The target is a bacterial ArsC family transcriptional regulator.

Target sequence: MSISVYGIKNCNTMKKAFDWLAAKGLSYDFHDYKKAGISDEKIAEWMEQVEPAKLINNRGTTFRKFSDEMKANFKDAAVAKEMMLENQSVIKRPIIEKDGKVVVMGFDDEEYSKVFA

Starting binder sequence: MSKVEKVFEALLDILKSKYGYTDKEVEEYAEEFKEEFLSAKNREDQADFIKNALGMEEYEENKINEKDLEKIKEKYGDEAYEVFKELVEAYQ

Co-folded model of the target and the binder:
């Protein structure tokens, strides 16, 4: 079983995810996409598995910094991809892959319990 | 208005006063996110919402100061002030 965690290290939701995985004795690789960036290819892989808009954090100040046109059209795949490449802080966190597939986004104890049972 | 609703309204006020949201933008924000916030399971989830909304974990400059909290206290009272303060300060 291979677990990859993508996100921003200094975040309460990330801490909850890390603590949960550690408490279950689960090993994972962590990719800090704010520090290391995220590739066009990885975003495209996510968008094949998840509706593009679900990858976007549209509730925060990063989202507001985009143009009105981009914000109005963020549900379109091409726009969502451009937003994530332009500013990685707009990507929802964490995104967790299990055996190469996206299984959860964000943190929810019940959802994690079902996915990693 | 419940204290949790007052906290959400205080968030909208801060978005307008500190981050330049227009009246239309905060109306749209509330339509999309108010029920999510009010449905949060606990204070920790409420704090995650507020911090995410304000970009506090992405940007050092997006801190909430005592002047901001005093405005909340004046408009929404002591309970909303104390809850908002808890959400931005205690859940690290």
């Amino acid at each position: 079983m291979s677990i990859s965690v993508y996100g921003i290290k200094n975040c309460n939701t990330m801490k909850k995810a890390f603590d949960w995985l550690a408490a279950k004795g689960l090993s994972y690789d962590f990719h800090d996409y704010k520090k290391a960036g995220i590739s066009d290819e990885k975003i495209a892989e996510w968008m094949e598995q998840v509706e593009p808009a679900k990858l976007i954090n549209n509730r925060g100040t990063t989202f507001r910094k985009f143009s009105d046109e981009m914000k109005a059209n963020f549900k379109d795949a091409a726009v969502a991809k451009e937003m994530m490449l332009e500013n990685q802080s707009v990507i929802k966190r964490p995104i967790i892959e299990k055996d190469g597939k996206v299984v959860v986004m964000g943190f929810d104890d019940e959802e994690y319990s079902k996915v990693f049972a | 208005m419940s204290k949790v609703e007052k906290v959400f309204e205080a968030l909208l006020d801060i978005l307008k006063s500190k981050y330049g949201y227009t009246d239309k933008e905060v109306e749209e924000y509330a339509e999309e996110f108010k029920e999510e916030f009010l449905s949060a399971k606990n204070r920790e989830d409420q704090a995650d919402f507020i911090k995410n909304a304000l970009g506090m974990e992405e940007y050092e400059e997006n801190k909430i100061n005592e002047k901001d909290l005093e405005k909340i206290k004046e408009k929404y009272g002591d309970e909303a002030y104390e809850v908002f303060k808890e959400l931005v300060e205690a859940y690290q």

All structures and effects described here come from computation, and none has been measured experimentally.

## Variant 1

Changing N to D at position 52, in binder helix 3, leaves the ranking about the same. N52 hydrogen-bonds to target N57 and R59, while D52 keeps the N57 bond and forms salt bridges with target R59 and R93. Polar contacts lost elsewhere may offset the better charge match. The starting design remains the template.

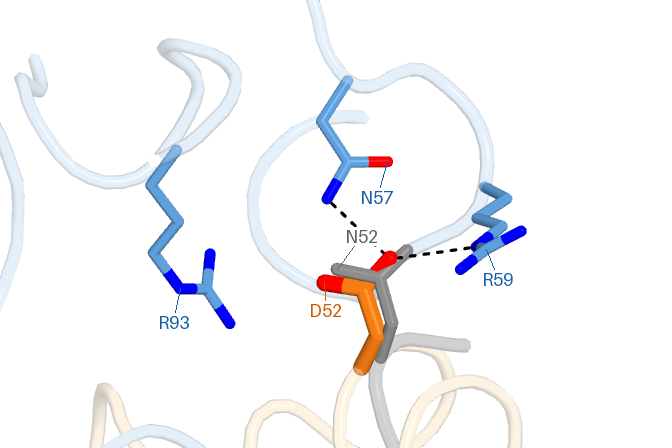
N to D at position 52 with target N57, R59 and R93, showing the old side chain in gray, the new one in orange and target residues in blue. The close-ups each come from a single predicted structure, whose polar contacts are dashed; the text goes by what most predictions agree on, which may be fewer bonds.

## Variant 2

Y to E at position 21 with K to A at position 51 ranks worse. In the template, the Y21 ring lies against target R64, and K51 only grazes target N12. Losing the ring may be the cost, but the variant cannot be placed reliably on the target.

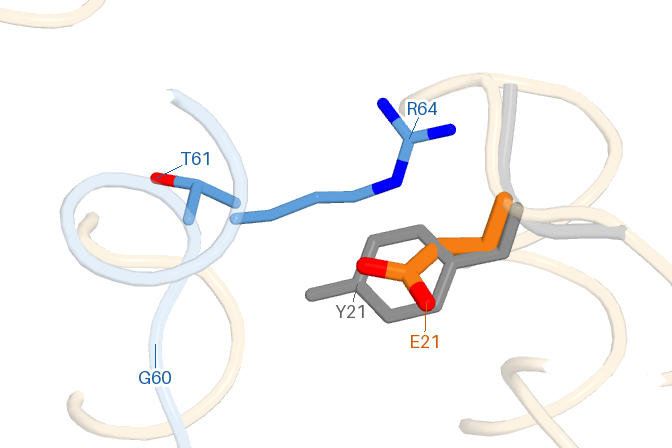
Y to E at position 21, overlaid on the earlier pose, with target G60, T61 and R64.

## Variant 3

N to D at position 52 plus G to E at position 55 is strongly favored by the calculation. D52 pairs with target R59. Where glycine hardly reached target T61, E55 rests against target G60, T61 and T62, hydrogen-bonding to the backbone and side chains of both threonines. Since D52 alone changed little, the gain probably comes from E55, whose carboxylate suits these NH and hydroxyl donors. This becomes the template.

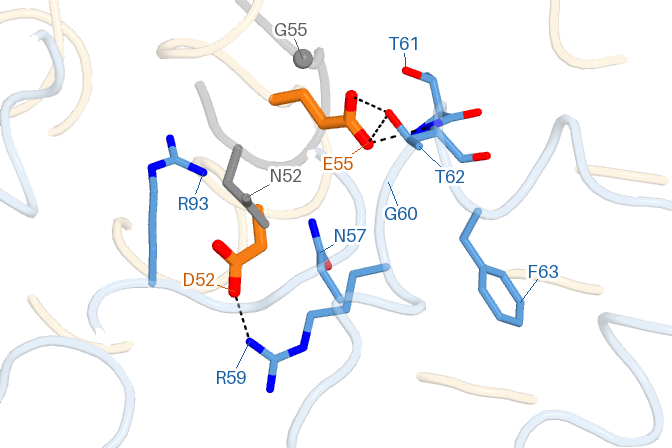
N to D at position 52 and G to E at position 55, with target N57, R59, G60 to F63 and R93.

## Variant 4

The predicted effect of F to N at position 49 with D to S at position 52 is strongly negative. No dependable pose emerges. Both original residues hold target R59, F49 by packing and D52 by charge, and small neutral side chains probably replace neither role.

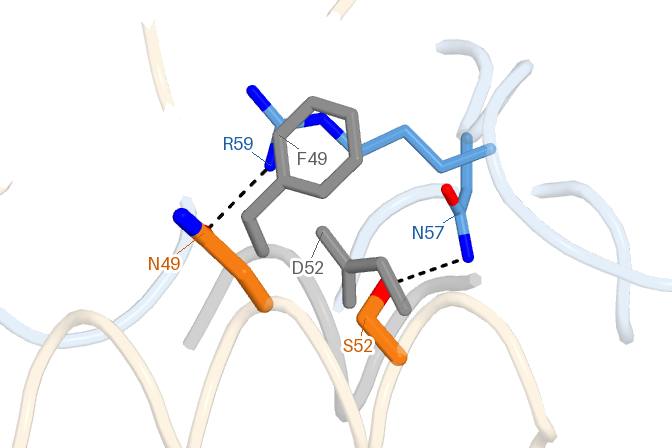
F to N at position 49 and D to S at position 52, with target N57 and R59.

## Variant 5

M to P at position 56 is expected to help. Neither residue makes a lasting target contact, so proline may act by stiffening the binder loop. Around target T61, binder Y21 gains a hydrogen bond and Y59 gains packing, while Y19 loses packing and E55 its bond to the hydroxyl. The proline joins the template.

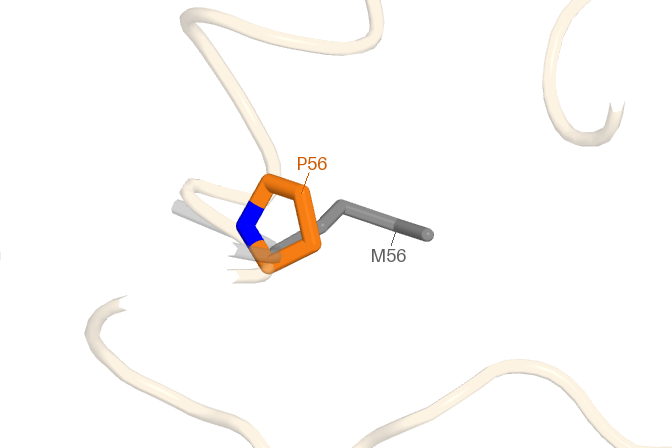
M to P at position 56, with no target residue near enough to draw.

## Variant 6

Combining D to H at position 52 with E to N at position 57 ranks far worse. H52 still touches target N57 and R59 but lacks the salt bridge. The new asparagine gives up E57's contacts with target C11, N12 and R93. The binder shifts, and E55 loses its backbone bonds to the target threonines. Removing acids opposite arginines is a plausible cause.

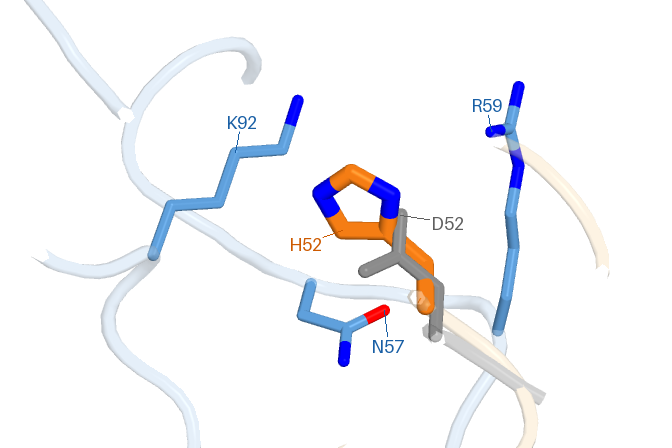
D to H at position 52, with target N57, R59 and K92.

## Variant 7

Y to T at position 59 is expected to hurt badly. Binder Y59 leans on target T61 and hydrogen-bonds to target T62, whereas threonine holds no stable contact. It also has a hydroxyl, so the missing features are probably the ring and its reach. Binder Y21 loses its bond to T61 as well.

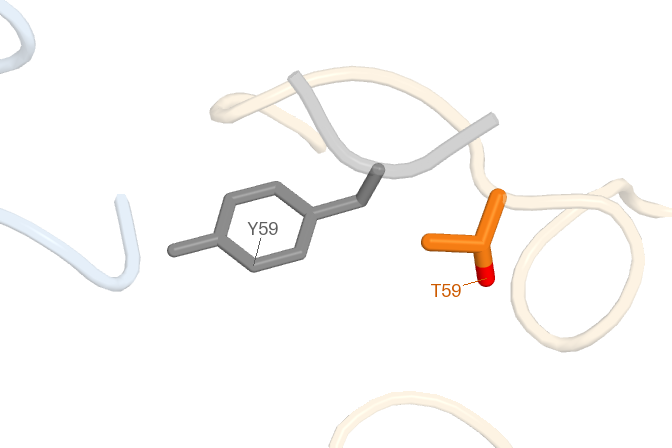
Y to T at position 59, with the old binder overlaid on the new pose and no target residue near enough to draw.

## Variant 8

The calculation strongly disfavors Y to T at position 19 together with E to H at position 55. It finds no convincing pose. Y19 only brushes target T61, while E55 bonds to target T61 and T62, making the glutamate the likelier loss, though the edits are not separated.

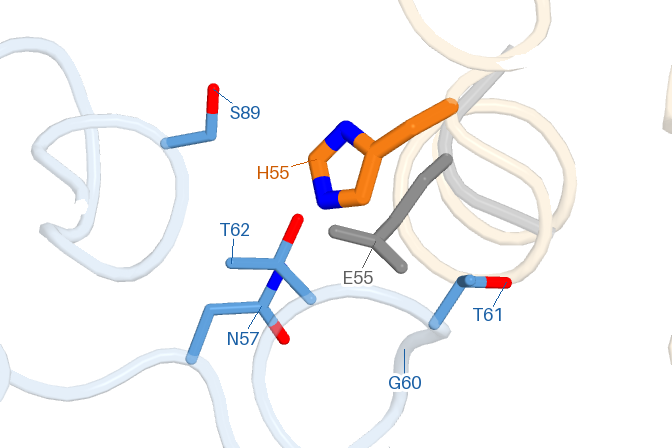
E to H at position 55, with target N57, G60, T61, T62 and S89.

## Variant 9

K to R at position 51 ranks worse. Lysine scarcely meets target T13, whereas arginine lies against it and adds a hydrogen bond. Binder E58 also gains contacts, but Y21 loses its bond to target T61. These changes do not clearly explain the drop.

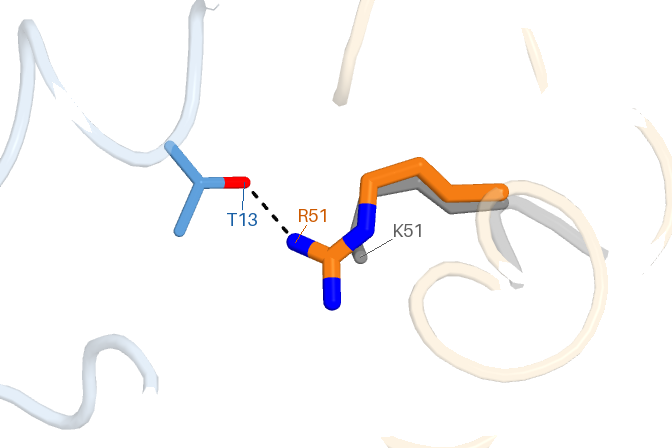
K to R at position 51, with target T13.

## Variant 10

For Y to H at position 19, the predicted effect is negative. H19 turns a marginal contact with target T61 into a hydrogen bond, and its backbone bonds to target R64. However, binder Y21 and Y59 both lose their hold on T61, so the histidine may displace more useful contacts than it supplies.

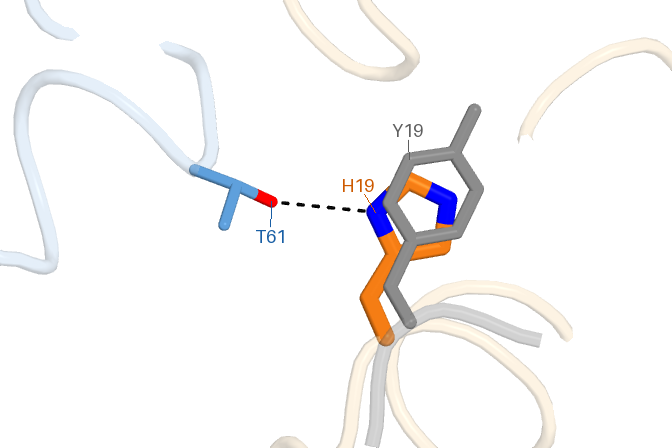
Y to H at position 19, with target T61.

## Variant 11

E to S at position 32 with A to V at position 53 is disfavored. Serine drops the salt bridge that E32 makes with target R64 in the template. Valine, like alanine, only skims target R59 to T61, and binder Y21 lets go of T61. Salt bridges gained elsewhere apparently do not compensate.

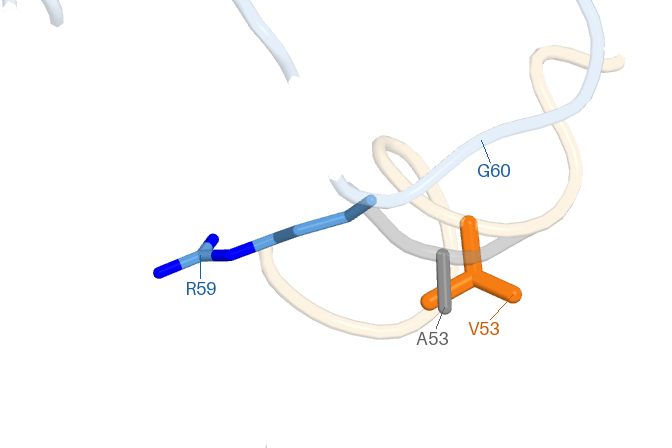
A to V at position 53, with target R59 and G60.

## Variant 12

With K to V at position 51 and A to K at position 53, the design ranks much worse. The binder docks differently: position 51 moves from beside target T13 onto target T61, and position 53 leaves target R59 to T61 for a backbone bond with target N12. A long, positive side chain may fit poorly beside R59.

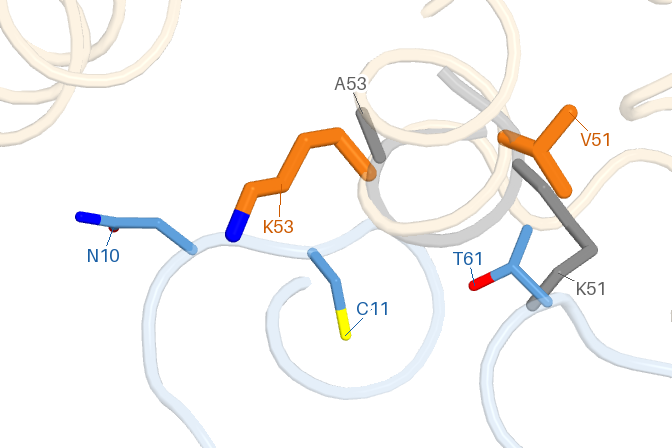
K to V at position 51 and A to K at position 53, with the old binder overlaid on the new pose and target N10, C11 and T61.

## Variant 13

F to S at position 33 and E to H at position 55 are together expected to hurt greatly. F33 covers target N58 and R59, and E55 grips the target threonines. In the variant's different pose, S33 bonds to target N10 and H55 sits among target C11, T13 and R93. The original arrangement probably depends on one or both of the lost side chains.

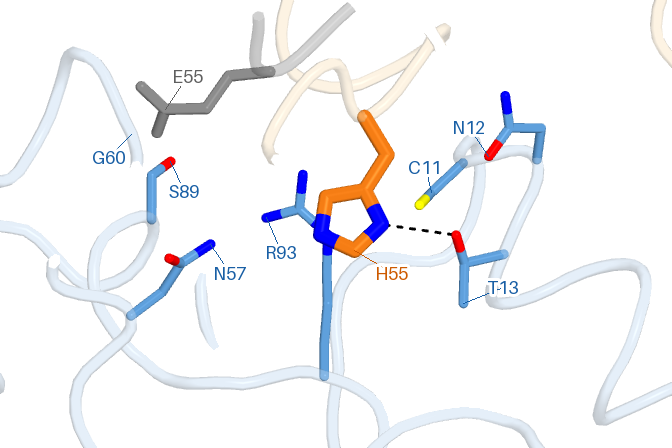
E to H at position 55, with target C11, N12, T13, N57, G60, S89 and R93.

## Variant 14

A large negative effect is predicted for F to V at position 33 with E to A at position 58. The placement becomes uncertain. Valine is hydrophobic but probably too small to cover target N58 and R59 as F33 does, and alanine cannot replace the salt bridge from binder E58 to target R93.

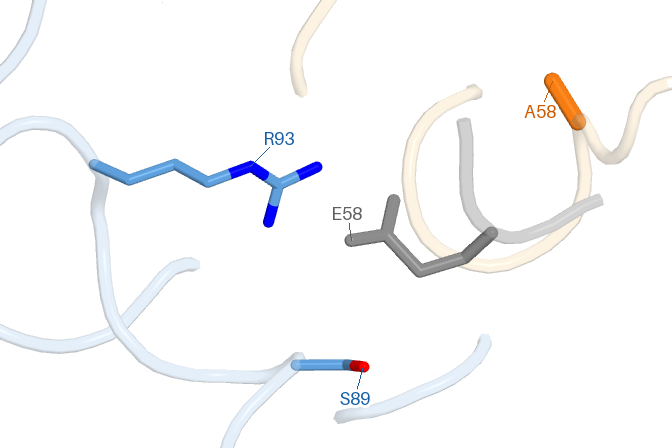
E to A at position 58, overlaid on the earlier pose, with target S89 and R93.

## Variant 15

F to Q at position 49 plus A to Q at position 53 ranks far worse. Again, no trustworthy pose appears. As in variant 4, an amide replaces the ring lying against target R59, which suggests that the ring matters. Glutamine at 53 may also crowd the neighboring target loop.

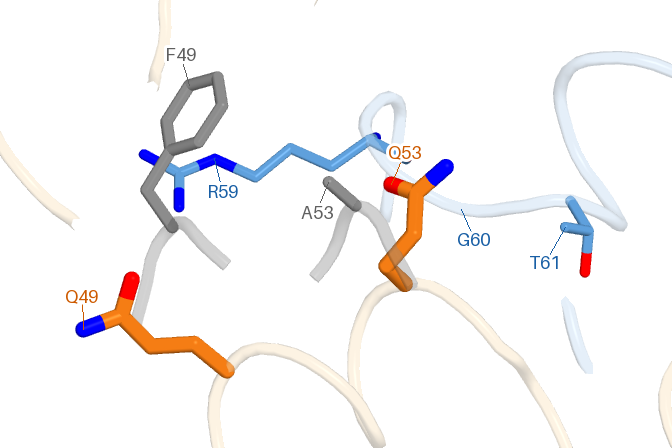
F to Q at position 49 and A to Q at position 53, with target R59, G60 and T61.

## Variant 16

E to G at position 55 with E to T at position 57 is heavily disfavored. The complex has no reliable model. The edits remove the acid that bonds to target T61 and T62 and the one that pairs with target R93, probably leaving the binder loop poorly anchored.

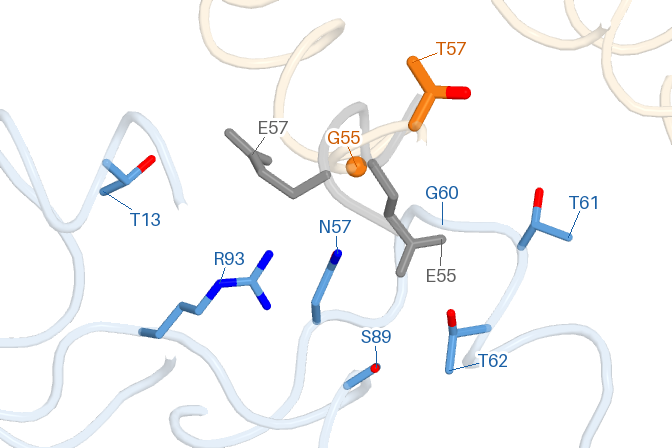
E to G at position 55 and E to T at position 57, overlaid on the earlier pose, with target T13, N57, G60 to T62, S89 and R93.

## Variant 17

A to E at position 47 with K to F at position 51 makes little predicted difference. Position 47 stays off the target, while F51 trades lysine's faint contact with target T13 for packing against target N12. Binder E58 switches from target R93 to K34, and gains and losses appear to balance. The template is unchanged.

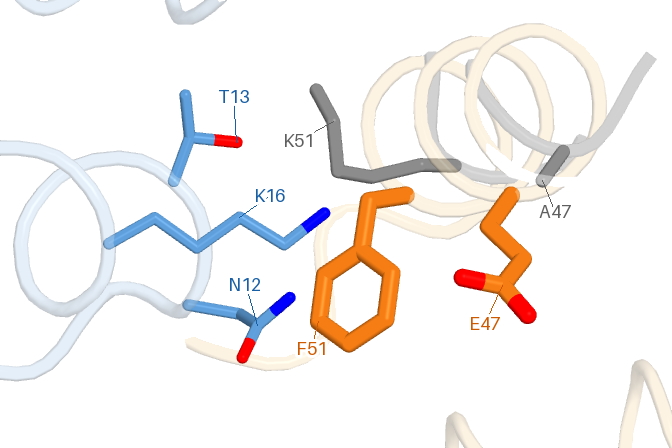
A to E at position 47 and K to F at position 51, with target N12, T13 and K16.

## Variant 18

D to K at position 45 with A to L at position 47 ranks better. D45 has no persistent partner in the template, but K45 forms a salt bridge with target D108. Like alanine, L47 stays off the target. Binder K51 gains a bond to target N12, though it approaches the like-charged target K16. The new charge pair is a plausible cause, but neither edit is tested alone. Both are kept.

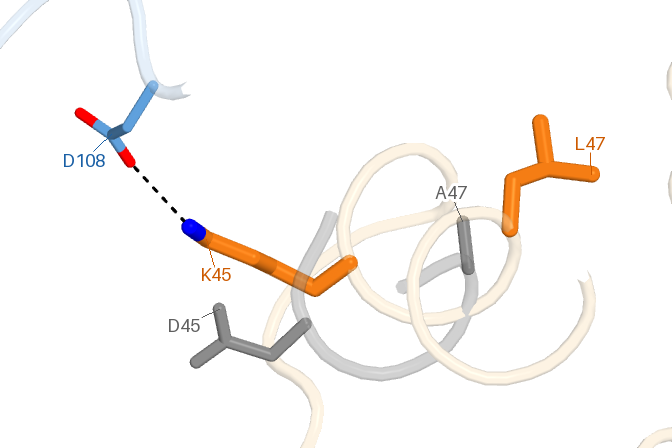
D to K at position 45 and A to L at position 47, with target D108.

## What the predictions favor

Variant 18 is the best design overall and ranks far better than the start, with a confidently modelled interface. It carries K45, L47, D52, E55 and P56.

Final binder sequence: MSKVEKVFEALLDILKSKYGYTDKEVEEYAEEFKEEFLSAKNREKQLDFIKDALEPEEYEENKINEKDLEKIKEKYGDEAYEVFKELVEAYQ

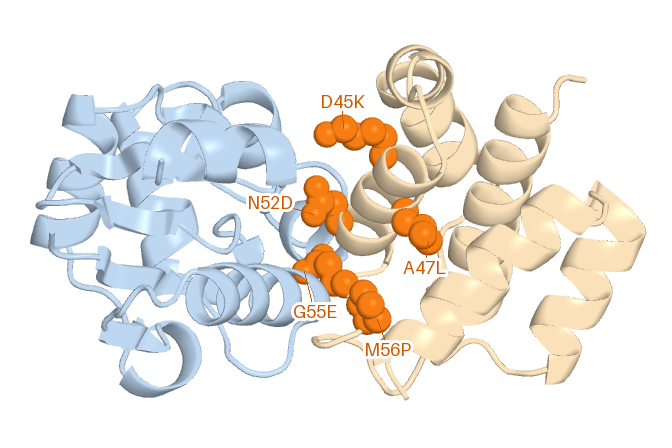
The final complex, with the target in pale blue, the binder in pale orange and side chains that differ from the start as orange spheres.

The predictions favor a binder that surrounds the target's N57 to R64 stretch. Target R59 is met by aromatic rings at binder positions 29, 33 and 49 and acids at 36 and 52. Target T61 and T62 suit glutamate at 55 and tyrosine at 59, the best-supported individual choices, along with proline at 56, which makes no lasting contact itself. Binder Y21 spans target T61 and R64, with E25 pairing with the arginine.

Around this center, the favored design matches charges: binder E57 with target R93, E58 with target K34, E44 with target K16 and K45 with target D108. Position 47 appears more tolerant.

The calculations argue against shrinking the interface aromatics, neutralizing the acids at 52, 55 and 57, or enlarging A53, although most of that evidence comes from paired edits. An extra hydrogen bond is not enough either: R51 and H19 each add one, yet both rank worse and both cost Y21 its bond to target T61.